A minibinder against a phosphotyrosine phosphatase domain

A lysine stood out in the middle of this site, projecting from a target helix with aspartates to one side and a tyrosine and leucines to the other. It belonged to a phosphotyrosine protein phosphatase I domain-containing protein from unclassified Chloroflexota. All the structures and outcomes I describe were computed, and none was measured.

The target sequence: MMKKKHILFACIHNSGRSKIAEAFFNYYVNKLNKKNILSCSSAGTYPKKNVNTNVQKVMKEVGINIIGKPQIINNDTLSKTDIVFTMGCDIDSDKCPNILDKKTVDWNLADPSEKNLEEVRKIRDQIDDKVKNLIQKLLTEKSIN

The starting binder, of 69 residues: MEFEEFDLDNMSLEELEALSEIFEEMAAIAEGLDESDPEYQYYEYYSDMYQVALFFIESKRRREEEAAQ

This is the structural model for those sequences.
């Protein structure tokens, strides 16, 4: 029986890119009825208090409400994580020592902070496509095993 | 069992629509199989791929509509 995979989306502030990624991942996994084998969380190295306002707005445009506040990366989250996706943020290994032992992929996405709505929509759509592609790959790996 | 990896992210709307019809046909075969059939998970994979293809189609259509406004 296949083990449930847990994905961590990480950036510095956990107020934009990683929250978008988490929201799309949860949205698609729920539509696929695959919550029993796929899960995710998001976190940051220096989290802000709140999710970016324009990020909330552009996600509402596509029918998704971002749930939850930014949170710090911690050992409890890392211990359950199979793969880390960084958003182009600099993840400091001194603050997250267990990251060095995790498979890590960098998406190198633009920071939506201080961008206008049009620019934030483009970042949202880039993340939307990367998340769909990730889920496709995870489902392919699950079927192989 | 090995599955072909499809590059859905880089496909056009027309290519995705055509491929989704193939995935739908393969998924219909899976729906007809007994869960104990060794091929059940093979056709179930195409059901998952059908849904993922639809996600890409819906996103591309939305973006085309937004660009036309």
């Amino acid at each position: 029986m296949m083990k449930k995979k847990h994905i961590l989306f990480a950036c510095i502030h956990n107020s934009g890119r990683s929250k978008i990624a988490e929201a799309f991942f949860n949205y698609y996994v729920n539509k696929l009825n695959k919550k029993n084998i796929l899960s995710c969380s998001s976190a940051g190295t220096y989290p802000k208090k709140n999710v970016n306002t324009n990020v909330q707005k552009v996600m509402k445009e596509v029918g998704i409400n971002i749930i939850g506040k930014p949170q710090i990366i911690n050992n409890d989250t890392l211990s359950k994580t199979d793969i880390v996706f960084t958003m182009g943020c600099d993840i400091d290994s001194d603050k997250c020592p267990n990251i060095l032992d995790k498979k890590t992929v960098d998406w190198n996405l633009a920071d939506p902070s201080e961008k206008n709505l049009e620019e934030v929509r483009k970042i949202r759509d880039q993340i939307d496509d990367k998340v769909k592609n990730l889920i496709q790959k995870l489902l392919t790996e699950k079927s192989i095993n | 069992m090995e599955f072909e990896e499809f590059d859905l992210d880089n496909m056009s709307l027309e290519e995705l629509e055509a491929l989704s019809e193939i995935f739908e046909e393969m998924a219909a075969i899976a729906e007809g199989l007994d869960e104990s059939d060794p091929e059940y998970q093979y056709y179930e994979y195409y059901s998952d791929m059908y849904q993922v293809a639809l996600f890409f189609i819906e996103s591309k259509r939305r973006r085309e509509e937004e660009a036309a406004q």

That lysine was K132. The binder laid its second helix across it, while its N-terminal loop ran past the target's Q136.

The first design was F55→W/R62→Y. F55 had nestled among the target's Y28, K31, L32 and K132, and R62 had formed salt bridges with target D125 and D128. Under this pair, predicted affinity went down. The tryptophan reached target I135 but lost K31, the tyrosine only brushed target R124, and binder E66 lost its bridge to R124. Removing a positive charge from an acidic patch was a plausible cost, though neither substitution was tested alone.

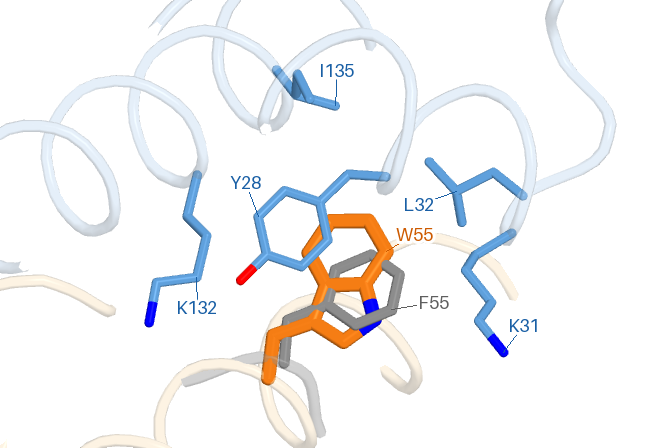
F55→W beside target Y28, K31, L32, K132 and I135, with the old side chain gray, the new one orange and target residues blue. These views use one predicted model apiece and draw its polar contacts as dashes; a bond that most other predictions lack is treated as absent in the text.

Next came F55→I/R63→F, replacing the same phenylalanine and an arginine that had bridged to target D125, D128 and D129. I'd call this a heavy loser for predicted binding. The binder could no longer be placed reliably. Isoleucine lacks the broad ring and phenylalanine cannot pair with carboxylates, so either change might have been responsible.

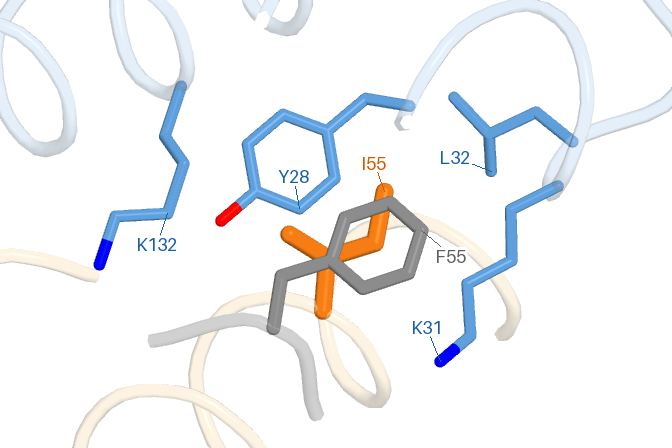
F55→I with target Y28, K31, L32 and K132.

In Y45→H/F56→W, the tyrosine had rested against target T140 and S143, and the phenylalanine against target D129 and K132. Applied to the starting binder, the pair favored predicted binding, and it became the working design. H45 kept only T140, while W56 kept both neighbors. A wider ring may have covered the lysine's carbon chain better, but the credit belonged to the pair.

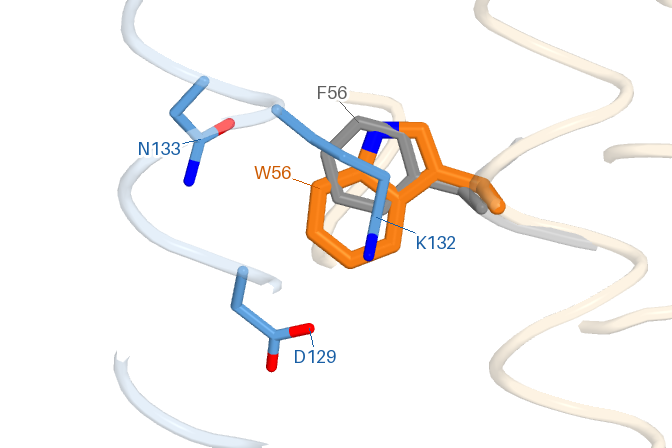
F56→W with target D129, K132 and N133.

E66→R reversed a charge that had paired with target R124 while lying near target D125. With this substitution, the modelled complex stayed about as stable as before, and I left it behind, as with all the ties. The arginine leaned against target R121, apparently trading one mixed electrostatic setting for another.

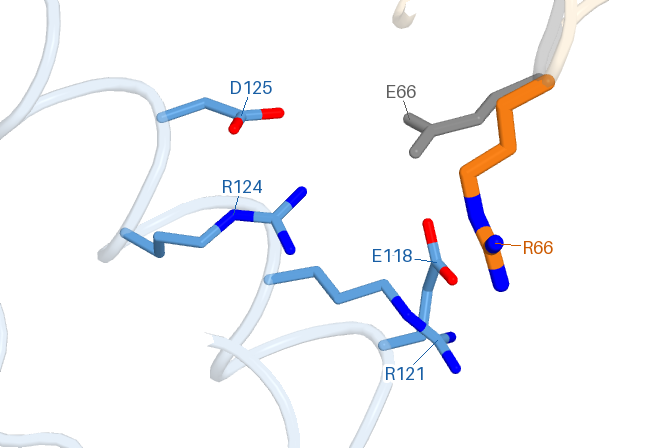
E66→R with target E118, R121, R124 and D125.

L8→I/S59→A changed a leucine that grazed target Q136 and a serine hydrogen-bonded to target D128 and K132. In this variant, the predicted interaction was weakened. I8 sat more fully against Q136, but A59 made only faint contact with the serine's partners. The missing hydroxyl seemed the likelier cause.

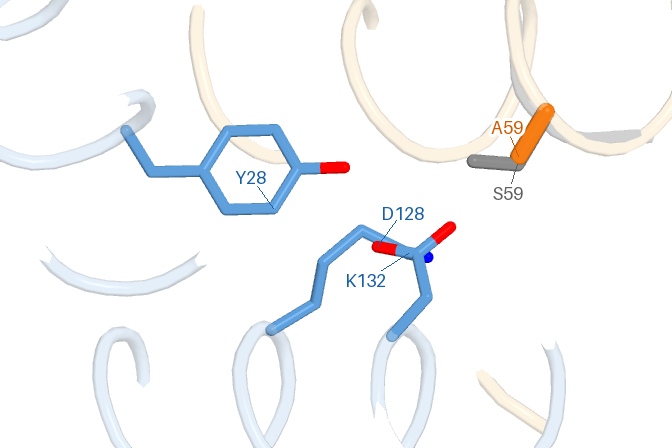
S59→A with target Y28, D128 and K132.

V52→K replaced a valine in light contact with target L32, Q136 and L139. Under this substitution, predicted affinity fell steeply, and no dependable binding arrangement emerged. A long, charged side chain probably could not be accommodated beside those leucines.

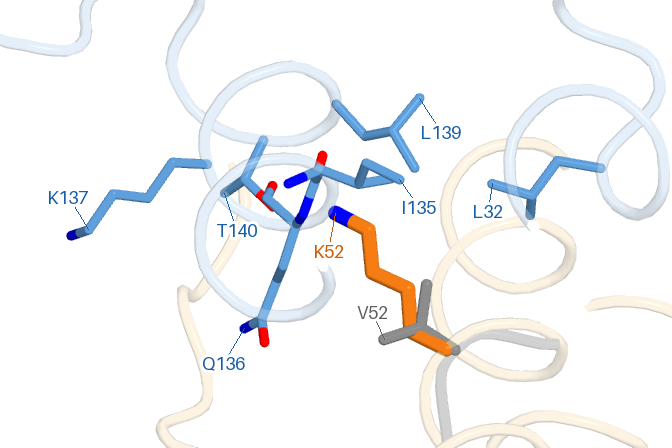
V52→K laid onto the earlier design's pose, with target L32, I135, Q136 and L139.

Q51→W/S59→N altered a glutamine lying against target L32, along with the serine linking target D128 and K132. I'd call the pair a loser for predicted binding. W51 still met L32, but N59 bonded only to D128, and the bridges from binder R62 to D128 and binder E66 to target R124 disappeared. Serine may have fitted this spot better than either replacement, although both came with a second change.

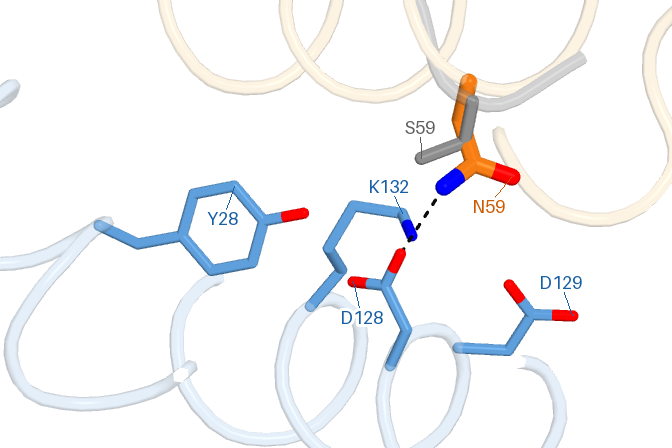
S59→N with target Y28, D128, D129 and K132.

E5→M changed a loop glutamate that had no lasting contact with the target. Applied to the working design, it favored predicted binding and was carried forward. The methionine settled against target Q136, K137 and T140. Elsewhere, binder W56 gained contact with target N133, while binder D9 lost a hydrogen bond to it. A flexible, nonpolar side chain probably paid off by covering the carbon-rich parts of those polar residues.

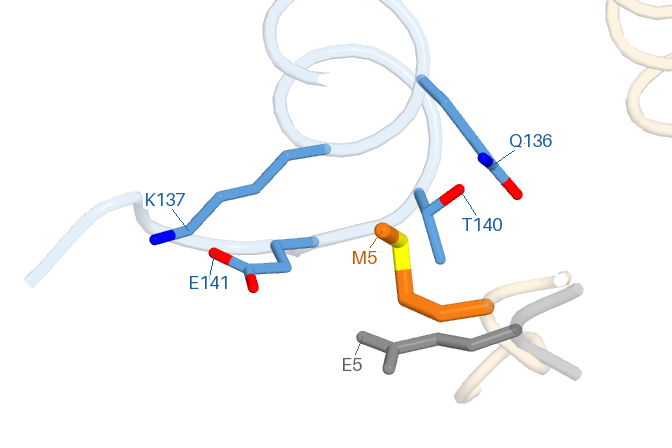
E5→M with target Q136, K137, T140 and E141.

D9→E lengthened an acid that sat near another, target D129. With this change, the modelled complex held together much as before. The glutamate hydrogen-bonded to target N133 but remained near D129, so the likely repulsion went unrelieved.

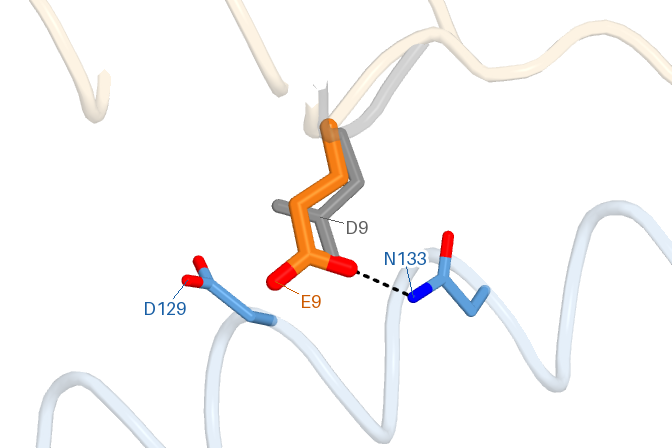
D9→E with target D129 and N133.

In D48→N/V52→A, the aspartate had bridged to target K34 and touched target L139, and the valine had skimmed target Q136 and L139. In this variant, the predicted interaction was greatly weakened. N48 kept L139 but lost the bridge, and A52 fell out of contact. Binder E44 picked up K34, evidently without rescuing the design. The lost charge, the lost bulk or both could have been to blame.

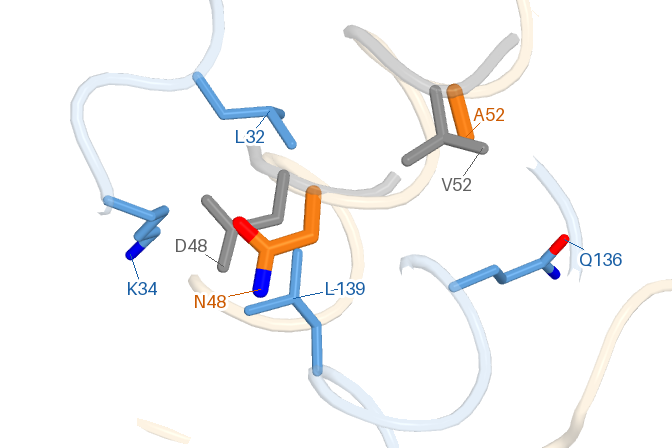
D48→N/V52→A with target L32, K34, Q136 and L139.

E66→R then returned, now alongside M5, with the glutamate bridging to target R124 and close to target E61 and D125. Under this substitution, predicted affinity held steady. The arginine bridged to target E118 but also lay against target R121, so attraction and repulsion may again have balanced.

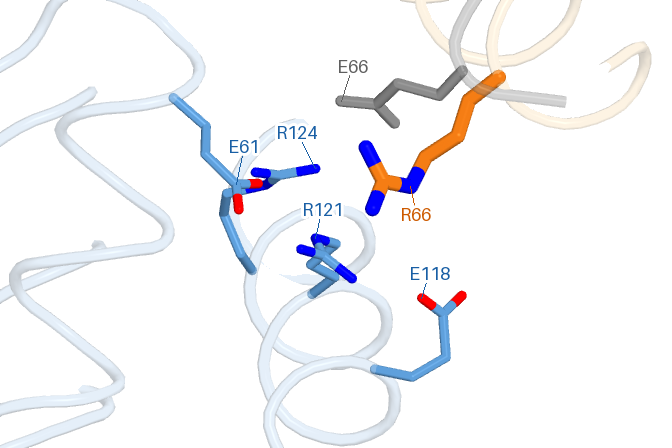
E66→R with target E61, E118, R121 and R124.

E2→N/E24→R changed a glutamate that brushed target K142 and another, in the binder's first helix, with no regular target partner. I'd call this neutral for predicted binding. Neither new residue engaged the target, which presumably explained the tie.

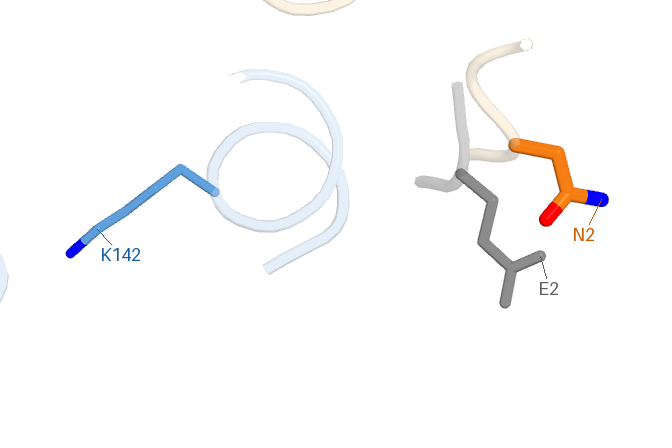
E2→N with target K142.

E65→A trimmed a second-helix glutamate that made no persistent target contact. Applied to the working design, it was predicted to be binding-neutral. The alanine made none either, suggesting that this position lay outside the interface.

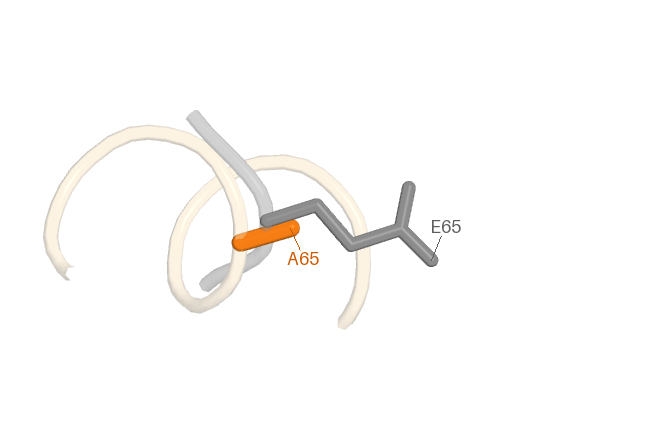
E65→A, with no target residue near enough to draw.

A27→G removed a methyl group from the first helix, away from the target. With it gone, the modelled complex remained about as strong. A hydrogen bond appeared between binder H45 and target S143. Glycine tends to loosen helices, but no net cost showed here.

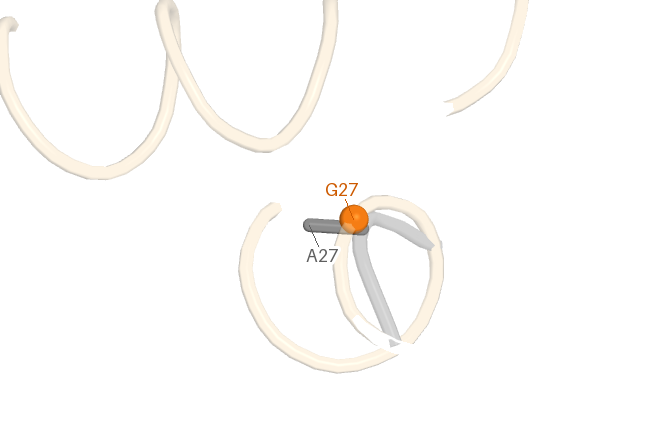
A27→G, with no target residue within drawing range.

E2→N was then tried alone, on the glutamate that just reached target K142. In this variant, the predicted interaction was preserved. The asparagine lost that contact, which had probably been worth little.

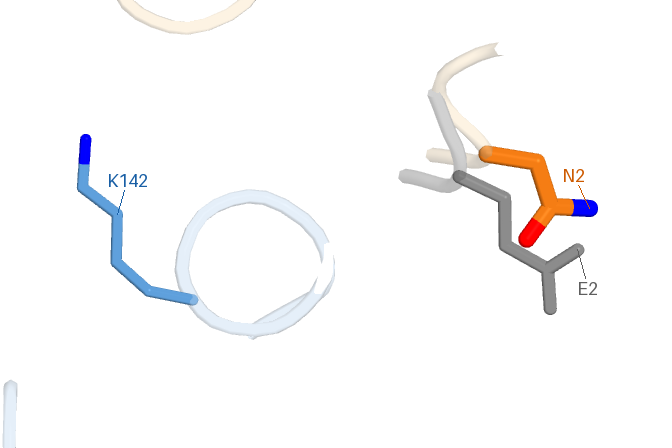
E2→N shown with target K142.

L8→F enlarged the loop leucine that glanced off target Q136. Under this substitution, predicted affinity was essentially unchanged. The ring lay more firmly against Q136, and binder M49 regained target L139, but the added contact brought no evident benefit.

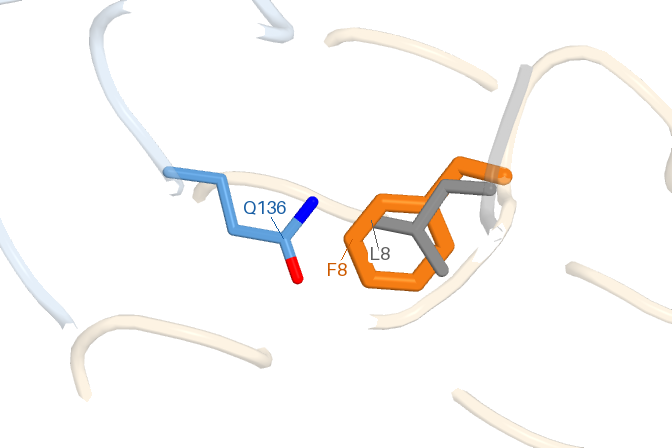
L8→F with target Q136.

F3→L/V52→L replaced a phenylalanine that lightly touched target T140 and the valine beside target Q136 and L139. I'd call the pair neutral for predicted binding. L3 stayed peripheral and L52 pressed against Q136, while binder F55 lost target K132 and binder W56 lost target N133. Position 52 apparently had room for a somewhat larger nonpolar residue.

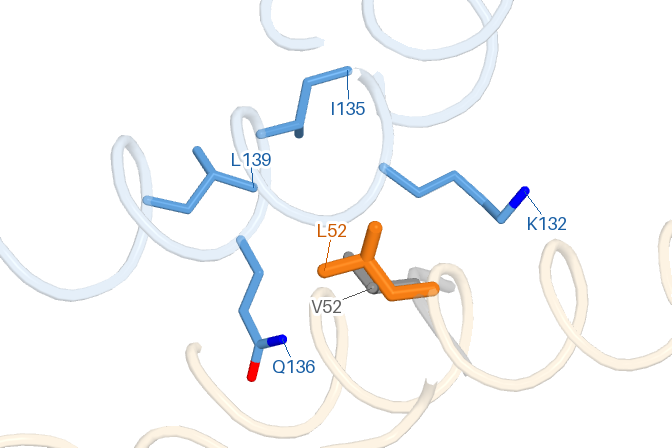
V52→L with target K132, I135, Q136 and L139.

F3→L/F23→L changed the same phenylalanine near target T140, plus one in the first helix that did not engage the target. Applied to the working design, the pair disfavored predicted binding. L3 still grazed T140 and L23 stayed clear, and the small shifts in other contacts did not explain the drop. Since F3→L had been tolerated in the previous pair, F23 might have been supporting the binder's fold, but that was untested.

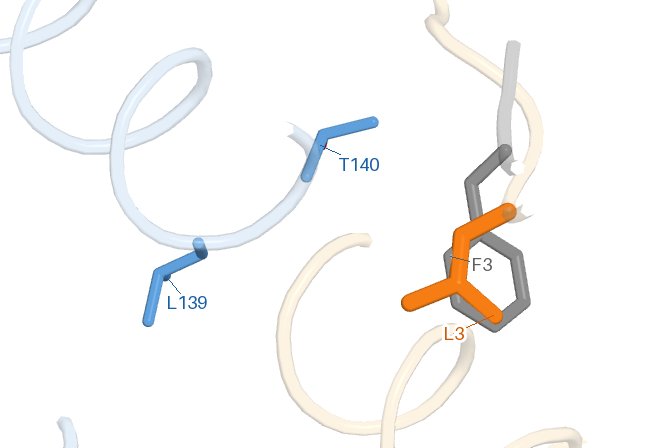
F3→L with target L139 and T140.

E4→P/E66→R changed a loop glutamate in slight contact with target Q136 and T140, and the glutamate paired with target R124. With both in place, the modelled complex stayed much as it was. Proline kept the same light contacts and the arginine again found target E118 and R121, consistent with both positions being tolerant.

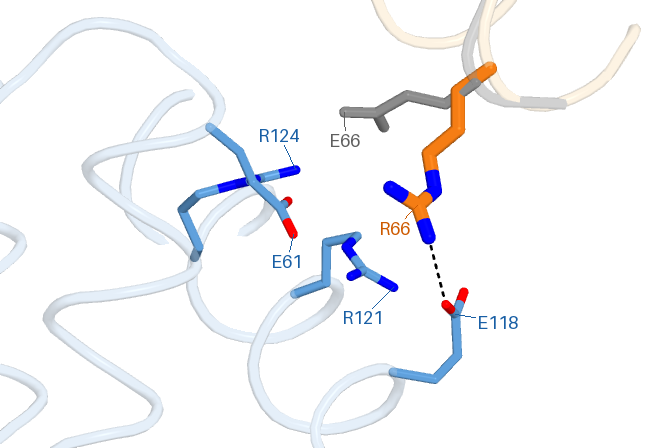
E66→R among target E61, E118, R121 and R124.

The best design overall therefore carried E5→M/Y45→H/F56→W. It was predicted to bind better than the starting binder, with a confidently modelled interface.

Its sequence: MEFEMFDLDNMSLEELEALSEIFEEMAAIAEGLDESDPEYQYYEHYSDMYQVALFWIESKRRREEEAAQ

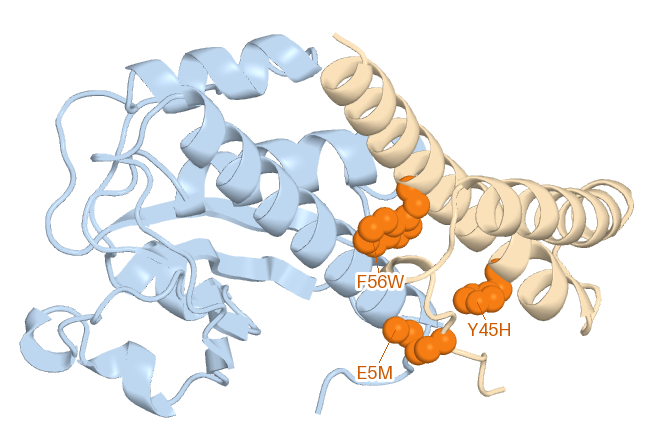
The final complex, with the target pale blue, the binder pale orange and the side chains that differ from the start as orange spheres.

So what did this target want? The predictions favored a nonpolar center, with the binder's F55 among target Y28, K31, L32 and K132, and valine or leucine at binder position 52. They favored W56 over target K132, in combination with H45 at target T140. The clearest single gain was methionine at binder position 5, against target Q136, K137 and T140.

Around that center, the predictions favored matched polar partners: the binder's R62 and R63 for the acidic patch of target D125, D128 and D129, its small S59 hydroxyl between target D128 and K132, and its D48 for target K34. That evidence came from paired substitutions, so each residue's share remained uncertain. Binder positions 2, 8, 9, 27, 65 and 66 accepted the single changes tried, without gain. The predictions argued most directly against lysine at position 52, and more tentatively against shrinking that residue, replacing F55 or F23, or stripping away those complementary charges and hydrogen bonds.